# Antibody Fv substitutions at the interface with a transmembrane 9 superfamily protein

The target is a transmembrane 9 superfamily member from Pentapetalae, and the sequence used may be a single domain of it. Its site spans several strands and adjoining loops, mixing hydrophobic patches with charged side chains and exposed backbone.

Target sequence: MREPQMCNIMCRVILDKKIAKEIKRKIDDDYRVNMILDNLPLVVPVRRMDQESSFLYQHGYLVGLKGIYAGSKDEKYFINNHLAFTVKYHKDLQTDSARIVGFEVKPFSVKHEYEGTWNDKTRLTTCDPHAKRTVTNSESPQEVEDKKEIIFTYDVEFETVT

Starting Fv: VH: QVQLVQSGAEVKKTGSSVKVSCKASGYLIVFMEIHWVRQAPGQALEWMGHFDPQIGDIKYNDKFKGRVTLTVDRSMSTAYMELSSLRSEDTAMYYCKTGGGELQYWGQGTMVTVSS VL: DIVMTQSPDSLAVSLGERATINCKSSQSLYSSFIKASKLTWYQQKPGQPPKLLIYWASSRASGVPDRFSGSGSGTDFTLTISSLQAEDVAVYYCQNDKTTPLTFGQGTKVEIK

Structure prediction before any mutation:
């Protein structure tokens, strides 16, 4: 049986001015991050606006987004640092064999938080499987600026298709 | 401090349309999965659909049969719900809210009254 | 569509006594990903939007008093108010939070006996 994973920490990065500027440039260019699993491209499922029963799939996810806060003229840049993966598979009950038939993601921007000083055993308060807390609604997206700490996390869920 | 502020009450005739707005402040709307829920007087809550502006994901409750249109204007930090071909049974309080899970914010509600 | 059925439709309980509300879903709300059922409980007072009490069947939302608890898994769920207070007079709704459409139960009105 596939085992779902919640809130795995991939890495932690503290931005400098040069890297922050490069990330902002990629966001301005609508850069998409692509991945391949078992020859399947990573897609973001998007509901078709003119058909309620079907989806439009975009290849890769946007690395980030920009927007204007209320009361401010300046756009701010945010990175999608949490990825909720869904791996779809078909299981033949007669042969007990399985094959992967889909590789989907929903990206999120989240300013991760934790108590104390960072180390290899740090647990996030914003994404903690023991507290049954994952990134689903974020009050604080992760801004891209000099000296910002960015923690990258992901979830993996497995879904059968008949 | 996150807030969702909805447009004012509306009185409409059957066969017309209504467009309810939901302005987000204290947070970027592009990162909000905005849900729409209605409640007829004395009745249970009814989920109408949601819109995630980051990825363009829109889901509707099939019960409304294409009468509902959800949009987001990022520059105005505002989500909209439009309900067309209004009927008297569409008389209800309409709410916007953020998605499920631990942190949820609700708009104050917009009363829509439909009369013949 | 997942049908959410609450019982009872109304409930009268003396101050300080236990109130128990049941909710049944027509399909399992269990998520192996979060290892919990995606069942949400709301409290609604007249003229107000619903207020979140419990998410994922048993997790209490921030600021919700300890007297509120949720239990159950799969298809059978319970909201318990261990010691009813005057301010707990409201209508309570369960919601399927797993599969769209995100359907609600019909509501349970809780009153002071």
């Amino acid at each position: 049986m596939r085992e779902p994973q919640m809130c795995n920490i991939m890495c932690r990065v503290i931005l400098d001015k040069k890297i922050a500027k490069e990330i902002k440039r990629k966001i301005d260019d609508d850069y998409r991050v692509n991945m391949i699993l078992d020859n399947l491209p990573l897609v973001v499922p998007v509901r078709r606006m003119d058909q309620e029963s079907s989806f439009l799939y975009q290849h890769g996810y946007l690395v980030g987004l920009k927007g204007i806060y209320a009361g401010s003229k300046d756009e701010k840049y945010f990175i999608n640092n949490h990825l909720a993966f869904t791996v779809k598979y078909h299981k033949d009950l007669q042969t007990d064999s399985a094959r992967i038939v889909g590789f989907e993601v929903k990206p999120f921007s989240v300013k991760h938080e934790y108590e104390g000083t960072w180390n290899d055993k740090t647990r996030l308060t914003t994404c903690d499987p023991h507290a049954k807390r994952t990134v689903t609604n974020s009050e604080s997206p992760q801004e891209v600026e000099d000296k910002k700490e960015i923690i990258f996390t992901y979830d993996v869920e497995f879904e059968t298709v008949t | 401090q996150v807030q969702l502020v909805q447009s004012g009450a509306e009185v409409k005739k059957t066969g017309s349309s209504v467009k309810v707005s939901c302005k987000a402040s204290g947070y970027l709307i592009v990162f909000m999965e905005i849900h729409w829920v209605r409640q007829a007087p004395g009745q249970a809550l009814e989920w109408m659909g949601h819109f995630d502006p980051q990825i363009g994901d829109i889901k509707y409750n099939d019960k409304f049969k294409g009468r509902v249109t959800l949009t987001v204007d990022r520059s105005m930090s505002t989500a909209y719900m439009e309900l067309s071909s209004l009927r008297s049974e569409d008389t209800a309080m309409y709410y916007c809210k953020t998605g499920g899970g631990e942190l949820q914010y609700w708009g104050q509600g917009t009363m829509v009254t439909v009369s013949s | 569509d997942i049908v959410m059925t609450q019982s009872p439709d109304s409930l009268a309980v003396s101050l300080g006594e236990r109130a128990t509300i049941n909710c049944k879903s027509s399909q399992s709300l269990y998520s192996s990903f979060i290892k919990a059922s995606k069942l949400t409980w709301y409290q609604q007072k007249p003229g107000q939007p619903p207020k979140l009490l419990i998410y994922w069947a048993s997790s209490r939302a921030s600021g919700v008093p300890d007297r509120f608890s949720g239990s159950g898994s799969g298809t059978d769920f319970t909201l318990t108010i261990s010691s009813l207070q005057a301010e707990d007079v409201a209508v309570y709704y369960c919601q399927n939070d797993k599969t769209t459409p995100l359907t609600f139960g019909q509501g349970t009105k809780v009153e002071i006996k």

Binder residues are labelled heavy or light, and unlabelled residues belong to the target. Numbering runs sequentially along each chain. All structures and binding changes are computational predictions, not laboratory measurements. Each mutant is compared with the reference, the best design up to that point.

## Heavy CDR-H2 and light CDR-L1

The first mutant, I to Y at heavy position 55, weakens the modelled interaction. Heavy I55, in CDR-H2, rests against V44, K106 and P107, whereas the tyrosine mutant cannot be placed with confidence. The ring may be too bulky for this patch.

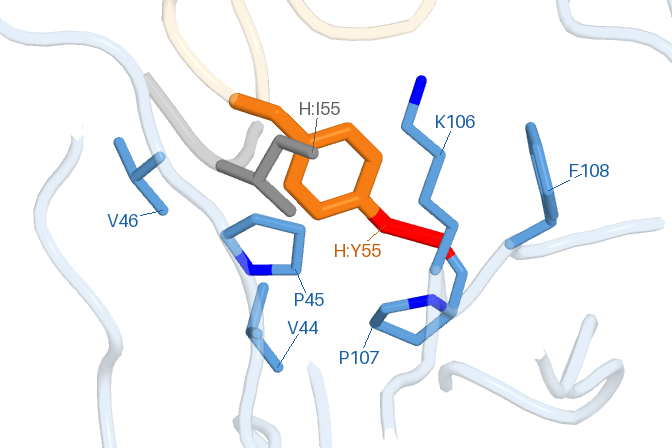
Heavy I to Y at position 55 near V44, K106 and P107, with the old side chain gray, the new one orange and target residues blue. Throughout, dashed lines are the polar contacts of just the one model drawn; the text follows the consensus of the predictions, so the two can differ.

With F to Y at light position 33, computed binding goes down. Light F33, in CDR-L1, lies across P4, M6, D155 and E157. The mutant has no reliable pose, so a cost of burying the added hydroxyl is only a possibility.

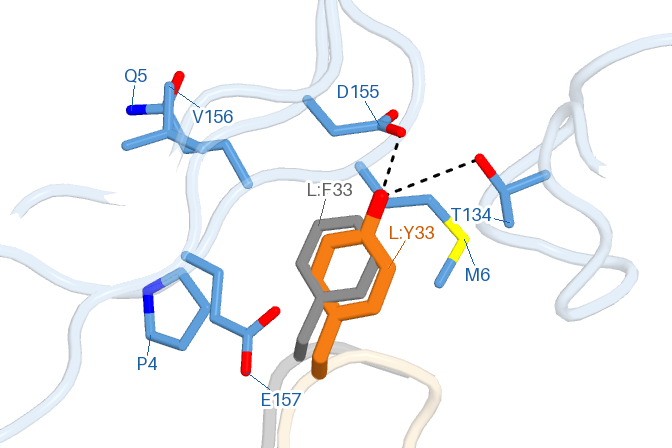
Light F to Y at position 33, with P4, M6, D155 and E157.

F to W at light position 33 also lowers computed binding. No dependable arrangement replaces the phenylalanine contacts, perhaps because the larger indole fits poorly.

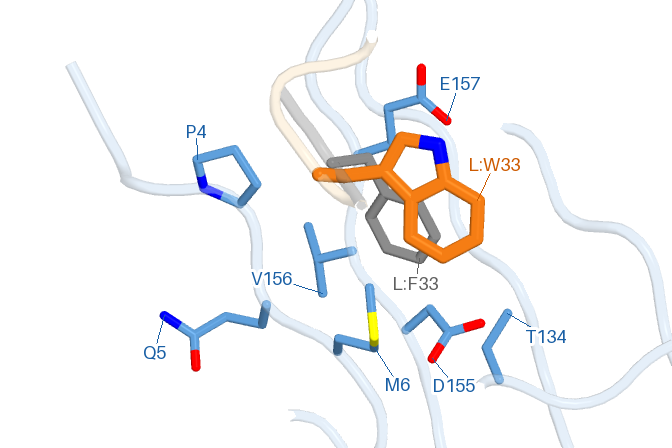
Light F to W at position 33, with P4, M6, D155 and E157.

D to E at heavy position 52 strengthens the modelled interaction. Both acids form a salt bridge from CDR-H2 to K106, but glutamate also packs against the lysine. Its extra methylene may permit a closer fit in this background. This mutant becomes the reference.

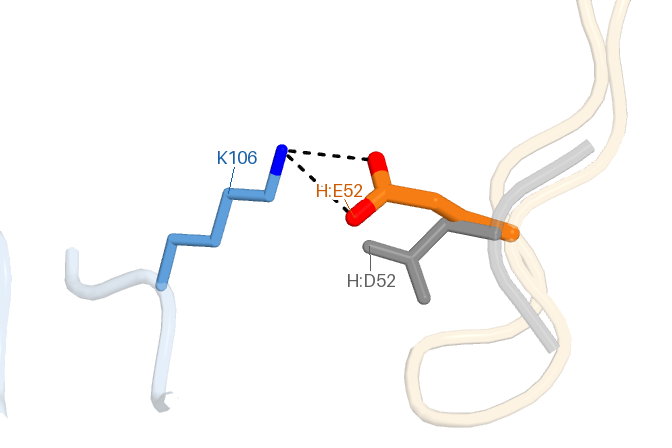
Heavy D to E at position 52, beside K106.

After F to L at light position 33, computed binding is about the same. Leucine keeps P4, M6 and D155 but gives up Q5, V156 and E157, while light W56 gains contact with R133. A smaller hydrophobic group appears sufficient, but the reference retains phenylalanine.

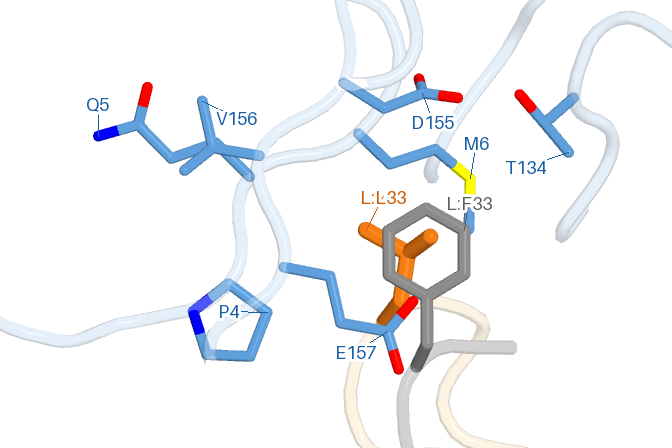
Light F to L at position 33, with P4 to M6 and D155 to E157.

F to Y at light position 33, now alongside heavy E52, makes the modelled interaction much weaker. Phenylalanine touches P4 to M6 and D155 to E157, while tyrosine again leaves the pose uncertain.

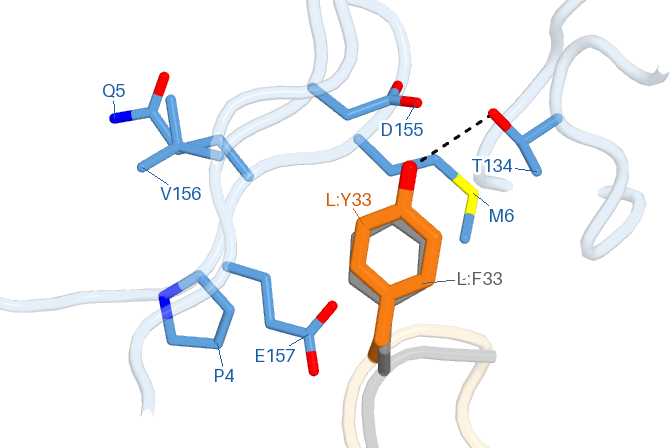
Light F to Y at position 33, with P4 to M6 and D155 to E157.

With I to H at heavy position 58, computed binding goes up sharply. Either side chain at this CDR-H2 position contacts M49, and the differences lie elsewhere. Heavy D57 gains a hydrogen bond to the R47 backbone, heavy E52 gains one to N137, and heavy E33 packs against N137, although heavy V30 leaves L65. Histidine may help the loop settle where its neighbours make better polar contacts. The substitution joins heavy E52 in the reference.

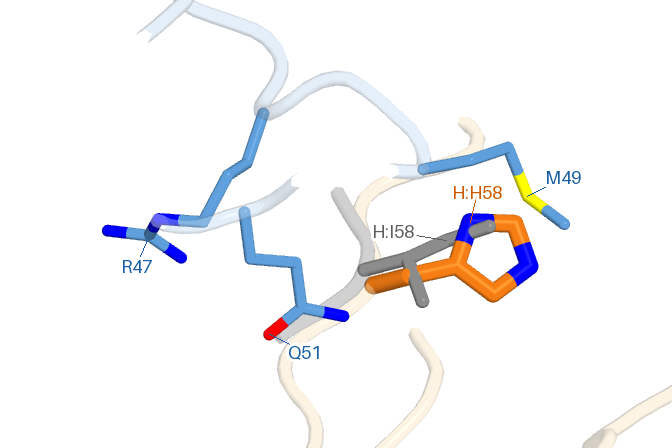
Heavy I to H at position 58, with R47, M49 and Q51.

F to L at light position 33 leaves computed binding essentially level with this new reference. Both residues touch P4, M6, D155 and E157. A backbone hydrogen bond appears between heavy H58 and R47, and heavy T69 meets M49, without evident benefit. Leucine is not carried forward.

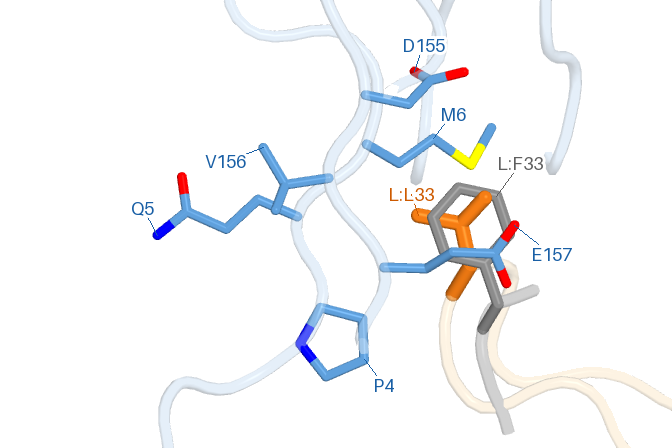
Light F to L at position 33, near P4, M6, D155 and E157.

I to L at heavy position 55 greatly weakens the modelled interaction. Isoleucine here contacts only V44, and leucine adds K106 and P107, while heavy Y60 reaches M49. However, heavy D57 loses its packing and salt bridge with R47. Moving the side-chain branch may shift CDR-H2 at a cost that the added contacts cannot repay.

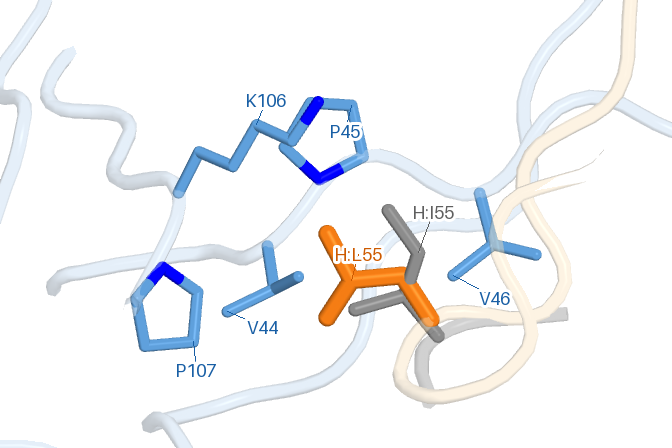
Heavy I to L at position 55, with V44, K106 and P107.

For I to Y at heavy position 55, computed binding falls steeply in this background. The isoleucine contact with V44 gives way to a complex with no trustworthy pose. Together with the leucine result, this suggests a need for the β-branched shape of isoleucine, which stays.

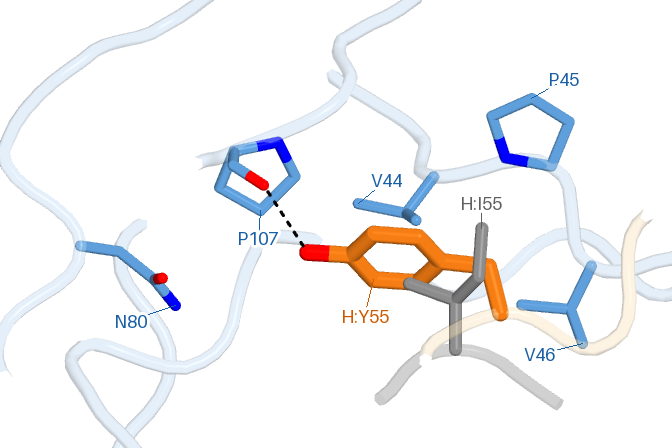
Heavy I to Y at position 55, with V44, N80 and P107.

## Heavy CDR-H1

L to F at heavy position 28 makes the modelled interaction weaker. The ring preserves leucine's contacts with G67, I68, Y69 and F78 and adds K76, but neighbouring heavy Y27 loses its packing against S138. The extra bulk may displace the loop, and the reference keeps leucine.

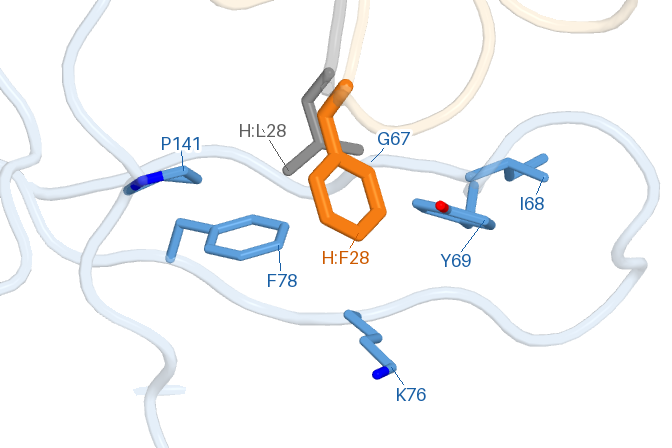
Heavy L to F at position 28, with G67, I68, Y69, K76 and F78.

With Y to H at heavy position 27, computed binding goes up. Tyrosine hydrogen bonds to the backbone of N137 and E139 and lies against S138 and E139. Histidine bonds to the backbone of all three while packing only against E139, and heavy H58 gains a backbone hydrogen bond with R47. The compact polar ring plausibly suits the exposed peptide groups of this target loop. Heavy H27 enters the reference.

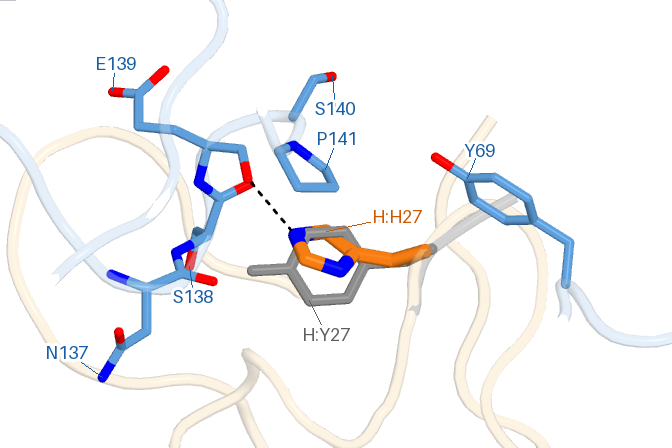
Heavy Y to H at position 27, beside the target loop from N137 to P141.

## Polar and hydrophobic contacts across the CDRs

The reversion E to D at heavy position 52 leaves the modelled interaction about as strong. The K106 salt bridge survives, although heavy positions 52 and 33 both lose hydrogen bonds to N137. The earlier advantage of glutamate thus seems to depend on background, and the shared charge may matter more than length. Glutamate remains in the reference.

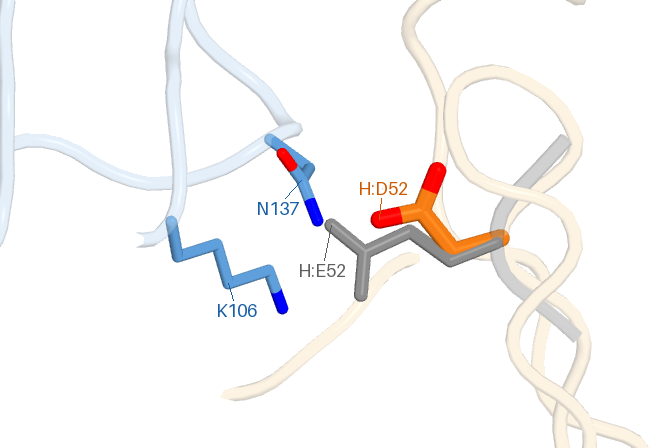
Heavy E to D at position 52, with K106 and N137.

F to L at light position 33 once more has no clear effect on computed binding. Leucine touches P4 and E157 but drops M6, V156 and D155, suggesting that the full reach of the ring is dispensable. The reference is unchanged.

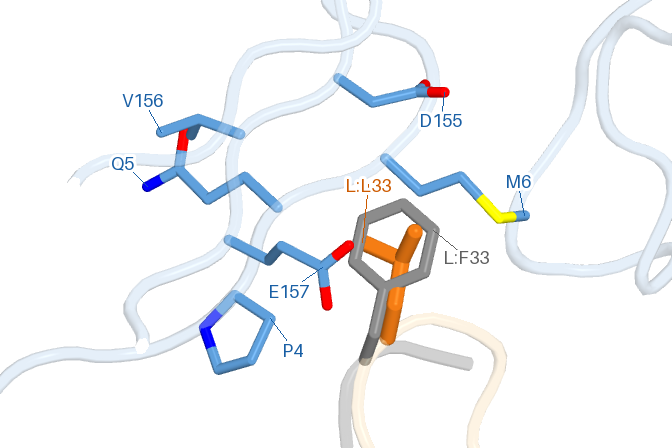
Light F to L at position 33, with P4, M6 and D155 to E157.

After L to K at heavy position 28, the modelled interaction is far weaker. Leucine sits among G67, I68, Y69 and F78, whereas the lysine mutant cannot be positioned reliably. A charge is probably costly on this largely nonpolar surface, and the substitution is dropped.

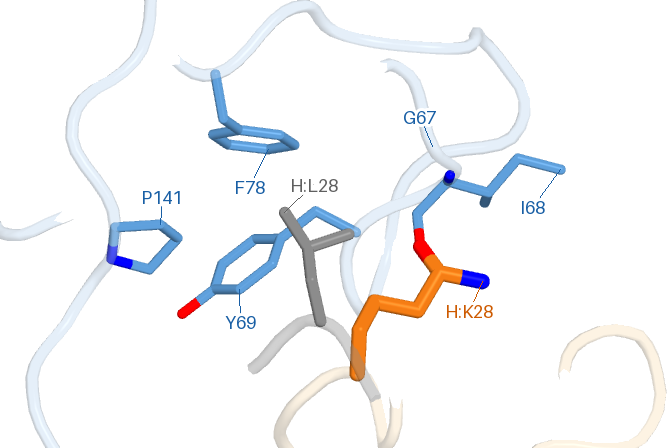
Heavy L to K at position 28, with G67, I68, Y69 and F78.

Q to L at heavy position 54, in CDR-H2, sends computed binding down sharply. Leucine keeps the L65 contact but cannot form glutamine's hydrogen bond to N80. Elsewhere, heavy H27 loses its bond to the N137 backbone, the backbone pairing of heavy H58 with R47 gives way to a different hydrogen bond, and heavy I55 gains K106. Losing the N80 bond is a likely cause, possibly compounded by these shifts, and glutamine is retained.

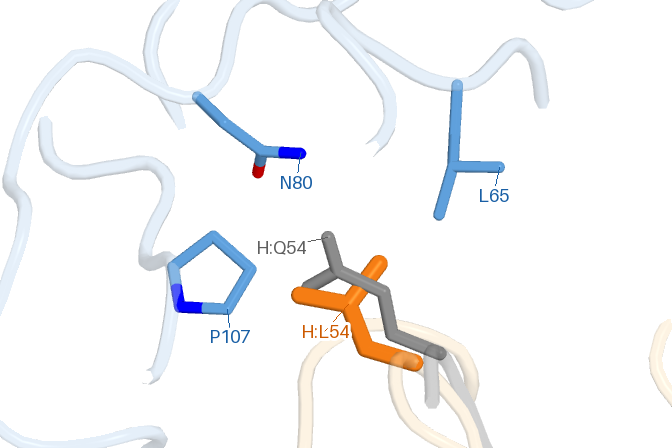
Heavy Q to L at position 54, with L65, N80 and P107.

## The whole interface

The best design carries three heavy-chain substitutions: Y to H at position 27, D to E at position 52 and I to H at position 58. Its interface is predicted with confidence, and its computed binding is far stronger than that of the starting Fv.

Final Fv: VH: QVQLVQSGAEVKKTGSSVKVSCKASGHLIVFMEIHWVRQAPGQALEWMGHFEPQIGDHKYNDKFKGRVTLTVDRSMSTAYMELSSLRSEDTAMYYCKTGGGELQYWGQGTMVTVSS VL: DIVMTQSPDSLAVSLGERATINCKSSQSLYSSFIKASKLTWYQQKPGQPPKLLIYWASSRASGVPDRFSGSGSGTDFTLTISSLQAEDVAVYYCQNDKTTPLTFGQGTKVEIK

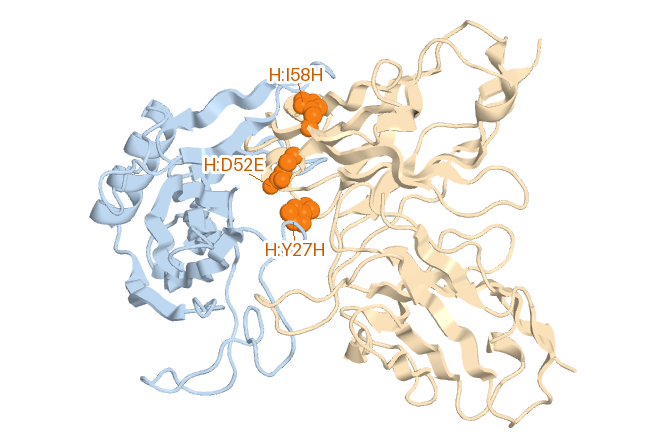
The final complex, with the target pale blue, the binder pale orange and side chains that differ from the start as orange spheres.

The predictions favor histidine at heavy position 27, against the backbone of N137 to E139, and at heavy position 58, beside R47 to M49. They also favor glutamine at heavy position 54 as a partner for N80. K106 pairs with heavy E33 and an acid at heavy position 52, where aspartate and glutamate perform similarly once both histidines are present.

At the hydrophobic contacts, the predictions favor fit over size: leucine at heavy position 28, isoleucine at heavy position 55, and phenylalanine or leucine at light position 33. The substitutions to avoid, on these predictions, are phenylalanine or lysine at heavy 28, leucine at heavy 54, leucine or tyrosine at heavy 55, and tyrosine or tryptophan at light 33.